# Minibinder designs against arabinose-5-phosphate isomerase

The target was arabinose-5-phosphate isomerase from Alphaproteobacteria.

Target sequence: MLIQKFLPTARRHLQSIDVSAALLQAARRLGEGCDMLLVCDAAGRLAGVLTKTDVVRQTGRCAGASCTAPIVQAMTRDVTIVTPDGWLQDVWDVMKTRGFKNIPVVDANRHPLGVLNARDVLQTLLQEVQEEENLLHDYVMNIGYR

Starting binder: MRRRLSPEDYDDIYRRYRRRFRRQALELEDEYLRVFEWMEESEAFEQKAIRAFLRAVDGEIDDDEFLEALAEYERFRR

The predicted pose of the binder on its target:
């Protein structure tokens, strides 16, 4: 399956935040259930990602609740990304080999399109296996009995 | 030319592929569990730590309570 076919599912996880936003703003969104924030520059290009781990680590460096560090200091810059012309099975291989639960999808200009979540990718791959089995079953039933 | 497959040949092909599909599904689920099962526990600690930070910012708990939650998270990571 091409990632492009998976984009409707990936779009549901698309949560972005501007690079100029405050750490507290990011923390509120991540605390409310967001797994990964896509940090974007003024042009809307992906500059990095921000997770609960990133925020918690930064608050430990700030030594308290008054932490005013900018999100660019907390975010992960070296981000593994994919594009819609990639294959979902290759994404799964990266996820399991590298331990990545979330991978951003961007267009050719590095604008965010969505986030691939490992649970959603697993469910889609399992559905694909079931569909292949069903198609083979129908083929056998129509060819083998004629 | 090629031999025409019998009904028994098609049944054998289907049973062989059915076992393969079931094995593929079990393998995908096992890979997910092996790689990501620990992440559920990690997320609970991360969620606790980030909530403690937010509560401290809002004045609901003091900095000592927040720092204790952070210390618990750091012990989990080790």

Every structure and outcome reported here was computed rather than measured.

## Helix 2 and the loop before it

With E43P, the binder was predicted to bind far less avidly than the starting design. E43, in the binder's second helix, had formed a salt bridge with target K101 while lying near the like charge of target D35. With proline there, no reliable bound arrangement emerged. Proline removes the charge and cannot donate a backbone hydrogen bond, so it may have disrupted the helix as well. The change was dropped.

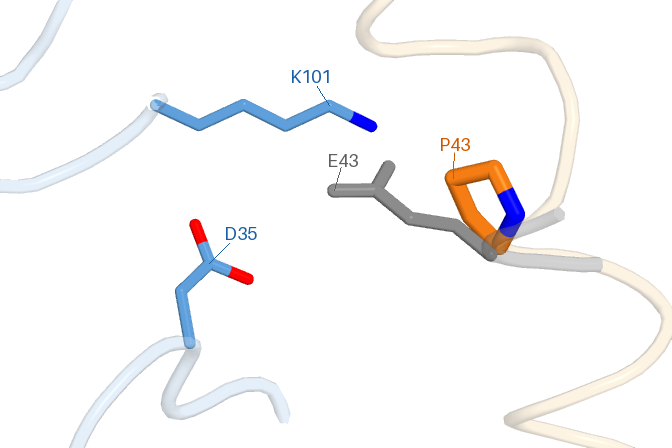
E43P near target D35 and K101, with the old side chain in gray, the new one in orange and target residues in blue. Here and below, any dashes link polar atoms that lie close in one sampled model; the text goes by what most predictions agree on, which may be fewer bonds.

The computed outcome of Q24M with Y32W was negative for binding, and the starting design stayed in place. In the binder's loop, M24 lay against target V129 just as Q24 had. On helix 2, Y32 had reached target W92, A118, R119 and L122, whereas tryptophan kept only R119 and L122. The larger ring may have fitted this surface poorly, although the two changes were not tested separately.

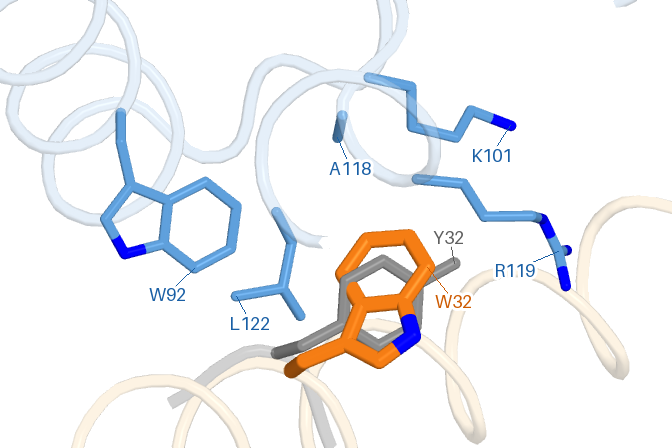
Y32W with target W92, K101, A118, R119 and L122.

The design with Y32D and M39F was predicted to bind more tightly than the starting design. D32 gave up the tyrosine's packing and formed a salt bridge with target K96. M39 had touched only target K101, but F39 nestled among W92, M95, G99, F100, K101 and A118, much of the patch that binder F36 had first occupied. The binder shifted, bringing F36 against target L122 and loosening some helix 1 contacts. A flat ring plausibly suited this largely nonpolar patch, with aspartate complementing the lysine beside it, but neither change could be credited alone. Both were carried forward in the best design so far.

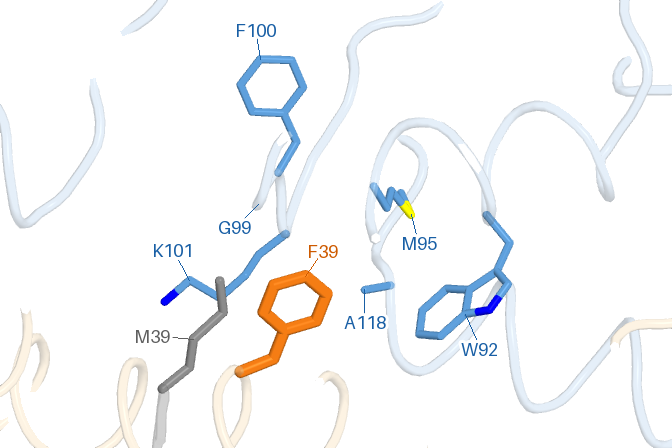
M39F with target W92, M95, G99, F100, K101 and A118.

With L28R, the binder was expected to bind more avidly than the best design so far. L28, early in helix 2, had rested on target L126, while the arginine only grazed target V129. On helix 1, binder Y10 gained contact with target I143, and Y14 recovered target H137 and V140, though binder F21 and L26 each lost a contact. The arginine's own contacts did not explain the gain, which may have come from a small resettling of the binder. L28R was kept.

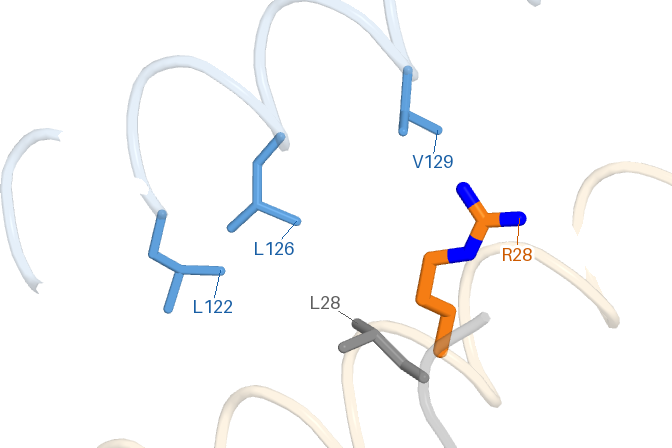
L28R with target L122, L126 and V129.

## Helices 2 and 3, with the N-terminal loop

For L5M with D63R, the computed effect on binding was negative relative to the best design so far. Position 5, in the binder's N-terminal loop, had no consistent target contact with either side chain. D63, on helix 3, had sat against target G64 and hydrogen-bonded to the backbone of target A65. Arginine held neither contact, and binder I50 and F66 both came away from target V56. A short carboxylate can accept a hydrogen bond from a backbone amide, which arginine's side chain cannot, making D63R the likelier cause. The pair was set aside.

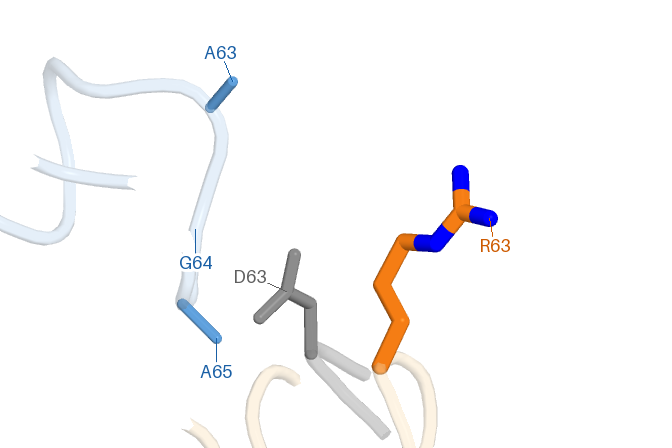
D63R beside target A63, G64 and A65.

Pairing L5M with Q47N gave a predicted grip tighter than that of the best design so far. M5 again made no lasting contact. On helix 2, Q47 had hydrogen-bonded to the backbone of target G31, whereas the shorter N47 lay against target K52 and hydrogen-bonded to it. Asparagine may have placed its amide at a good distance for that lysine, though its effect was not isolated. Both changes were carried forward.

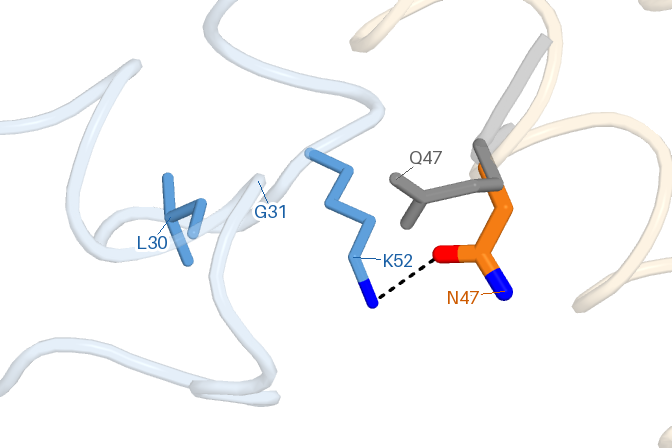
Q47N with target L30, G31 and K52.

With E43D and L54V, both on helix 2, the modelled binder bound less avidly than the best design so far. D43 gained a salt bridge with target K52 but remained near the negative charge of target D35. V54 touched target A27 and R28, as leucine had. Elsewhere, binder E46 and R51 gained contacts, while F39, I50 and F53 each lost one. Aspartate and valine both favor helices less than the residues they replaced, which might have outweighed the new salt bridge. Neither was kept.

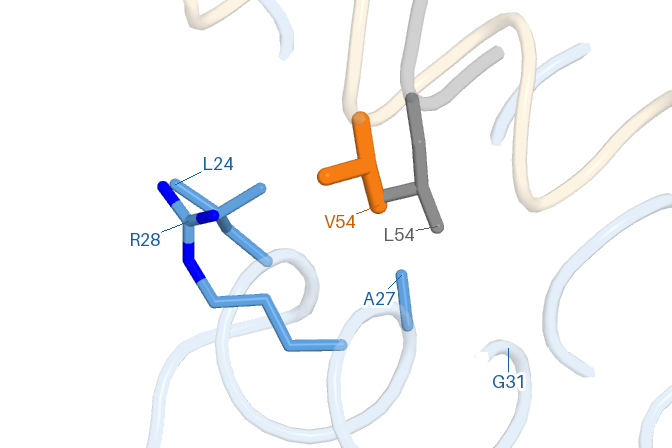
L54V with target L24, A27, R28 and G31.

The computed outcome of A49V with L54V was flat for binding against the best design so far. Both helix 2 valines kept their predecessors' partners: target V56 for position 49, and target A27 and R28 for position 54. Gains and losses elsewhere may have cancelled. Valine thus seemed tolerable at 54, casting suspicion on E43D in the previous design without proving it responsible. The best design so far was unchanged.

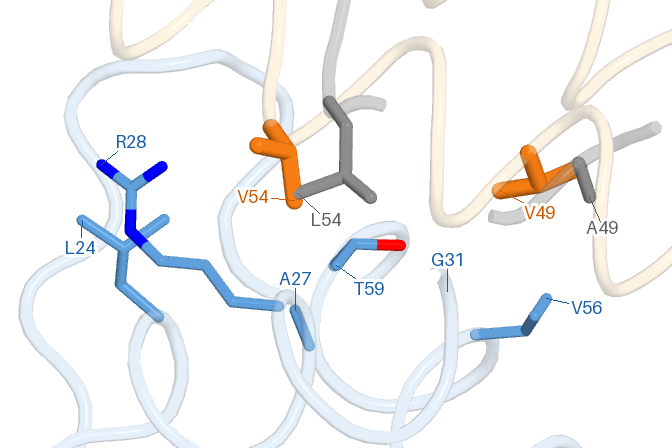
L54V and A49V with target L24, A27, R28, G31, V56 and T59.

A56L stood out as far looser, by prediction, than the best design so far. Binder A56, late in helix 2, had only brushed target A65, and leucine pressed against both G64 and A65. However, binder I50 lost target G31 and V56, and F39 lost target F100. The added bulk probably wedged the helix away from a closely fitting target loop, costing more than the new contacts offered. Alanine was retained.

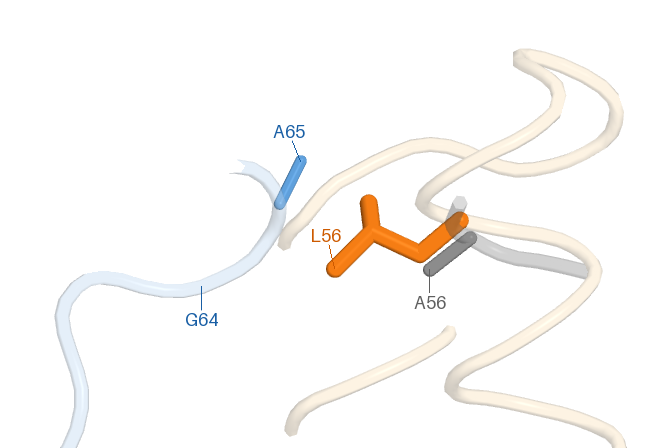
A56L beside target G64 and A65.

With D63R alone, the binder was predicted to bind far less avidly than the best design so far. The contact with target G64 and the hydrogen bond to the A65 backbone disappeared again, leaving arginine just skimming target A63. Binder I50 and F66 once more lost target V56. This isolated the harm at position 63 and suggested that the aspartate helped seat the neighboring hydrophobic residues. D63 stayed.

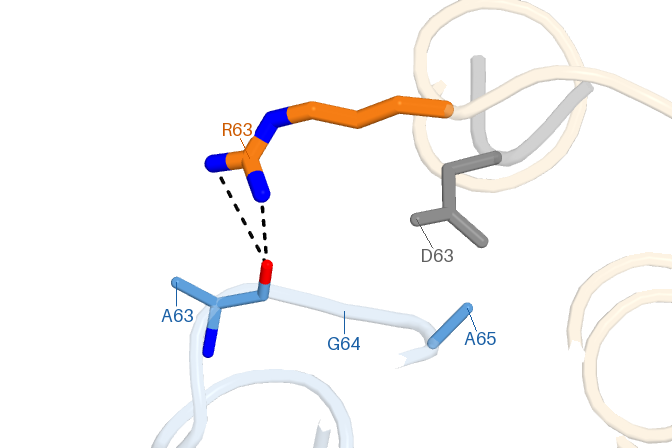
D63R with target A63, G64 and A65.

## Helix 1 and other positions

R2G with I13L came out flat for computed binding compared with the best design so far. Neither position 2 in the binder's N-terminal loop nor position 13 in helix 1 held a steady target contact, before or after. That fitted the lack of effect, and the changes were not adopted.

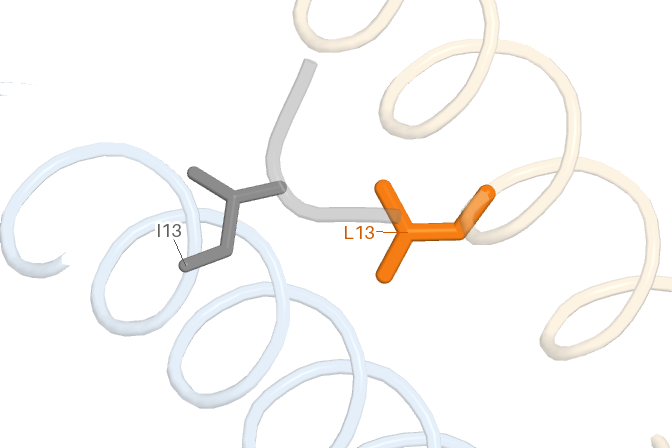
I13L, with the old binder laid onto the new pose and no target residue close enough to draw.

The design with Y17L and A49V was predicted to be looser than the best design so far. Position 17, on helix 1, had no persistent target contact as tyrosine or leucine, and V49 still met target V56. Binder E46 gained packing, but I50 lost target G31, and F53 and D63 lost target G64. Since A49V had also appeared in a neutral pair, the contacts did not settle which change was responsible. Both were dropped.

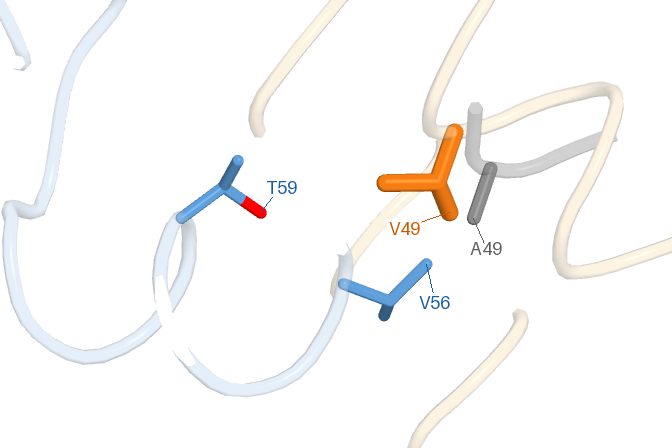
A49V with target V56 and T59.

With I13L alone, the binder was expected to bind about as well as the best design so far. Position 13 remained away from the target, and a new hydrogen bond from binder Y14 to target H137 brought no evident benefit. Isoleucine was retained.

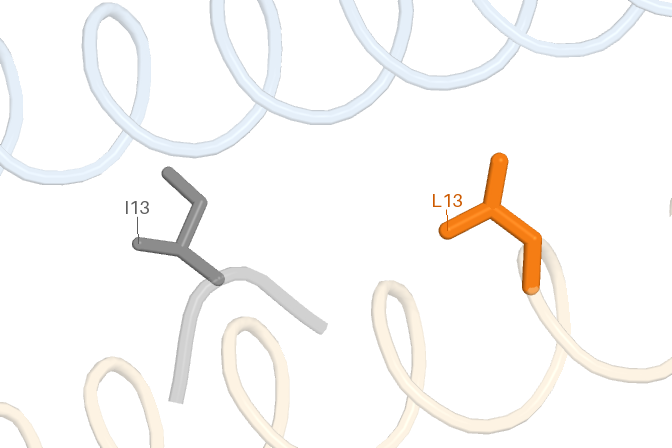
I13L alone, with the old binder superimposed on the new pose and no target residue near enough to show.

## The hydrophobic face of helices 2 and 3

The computed outcome of F39W was strongly negative for binding against the best design so far. Tryptophan touched the same target residues as phenylalanine: W92, M95, G99, F100, K101 and A118. The losses appeared far away, where binder F53 left target G64, and binder F66 and L67 left target G60. The larger ring may have tilted the binder enough to loosen its other end. F39 stayed.

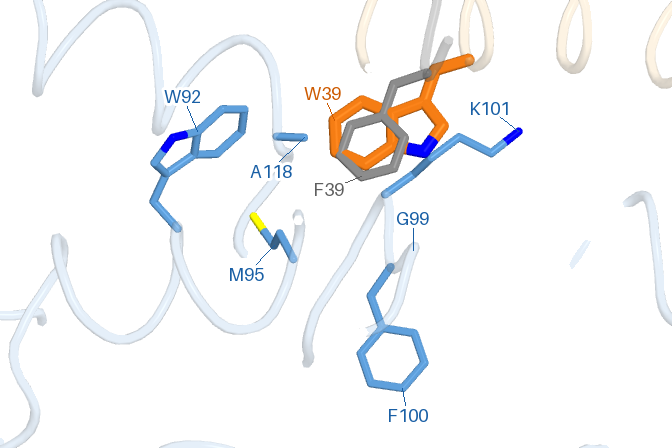
F39W with target W92, M95, G99, F100, K101 and A118.

L54F was flagged in the predictions as looser than the best design so far. The ring kept leucine's contacts with target A27 and R28, but binder I50 and F53 both lost A27, and I50 also lost target G31. F53 picked up target L24. Given the apparent tolerance of the smaller valine, phenylalanine probably crowded its neighbors off the target helix. Leucine was retained.

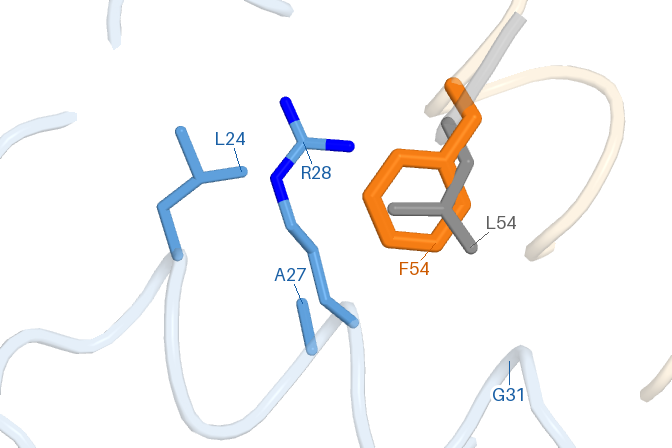
L54F with target L24, A27, R28 and G31.

With M5S and F66M, the modelled binder bound far less avidly than the best design so far. Position 5 still had no regular target contact. On helix 3, F66 had covered target V56, T59, G60 and G64, whereas methionine reached only G64, and binder F53, D63 and L67 also lost contacts. A broad ring probably suited this glycine-rich surface better than a flexible chain, although F66M was not tested alone. Neither change was kept.

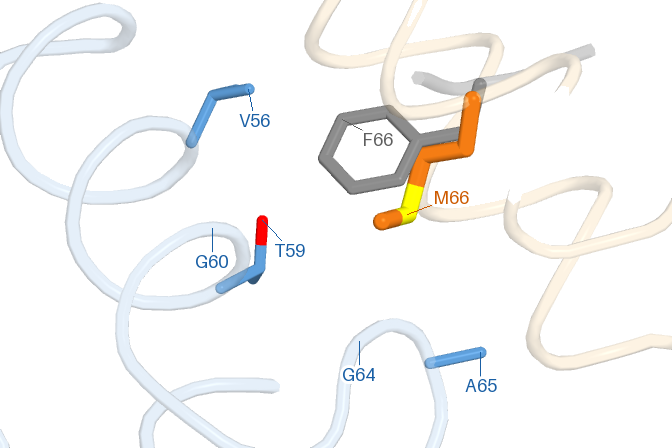
F66M with target V56, T59, G60, G64 and A65.

## The final design and the target's preferences

The best design overall carried L5M, L28R, Y32D, M39F and Q47N. Its predicted binding was far better than that of the starting design, and its interface was modelled with confidence.

Final sequence: MRRRMSPEDYDDIYRRYRRRFRRQALEREDEDLRVFEWFEESEAFENKAIRAFLRAVDGEIDDDEFLEALAEYERFRR

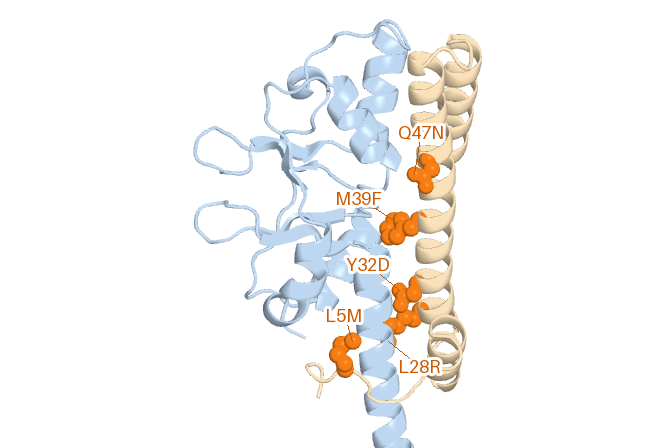
The whole final complex, with the target in pale blue, the binder in pale orange and side chains that differ from the start as orange spheres.

The predictions favored a binder spanning two hydrophobic patches. At the first, around target W92, M95 and F100, they favored phenylalanine at binder position 39, accompanied by acidic E31 and D32 facing target K96. At the second, around target A27, V56 and G60, binder I50, F53, L54 and F66 supplied the packing. There the preference was for small alanine at 56, an aliphatic side chain at 54, aspartate at 63 to meet the target A65 backbone, and probably an aromatic ring at 66. Between the patches, binder E46 and N47 made polar contacts around target K52, T53 and K101. Arginine was preferred over leucine at binder 28 despite little direct contact, while positions 2 and 13 appeared to matter little.

The predictions argued against proline at binder 43, arginine at 63 and extra bulk in the form of W39, F54 or L56. Those larger side chains kept or added local contacts, yet each cost the binder packing elsewhere.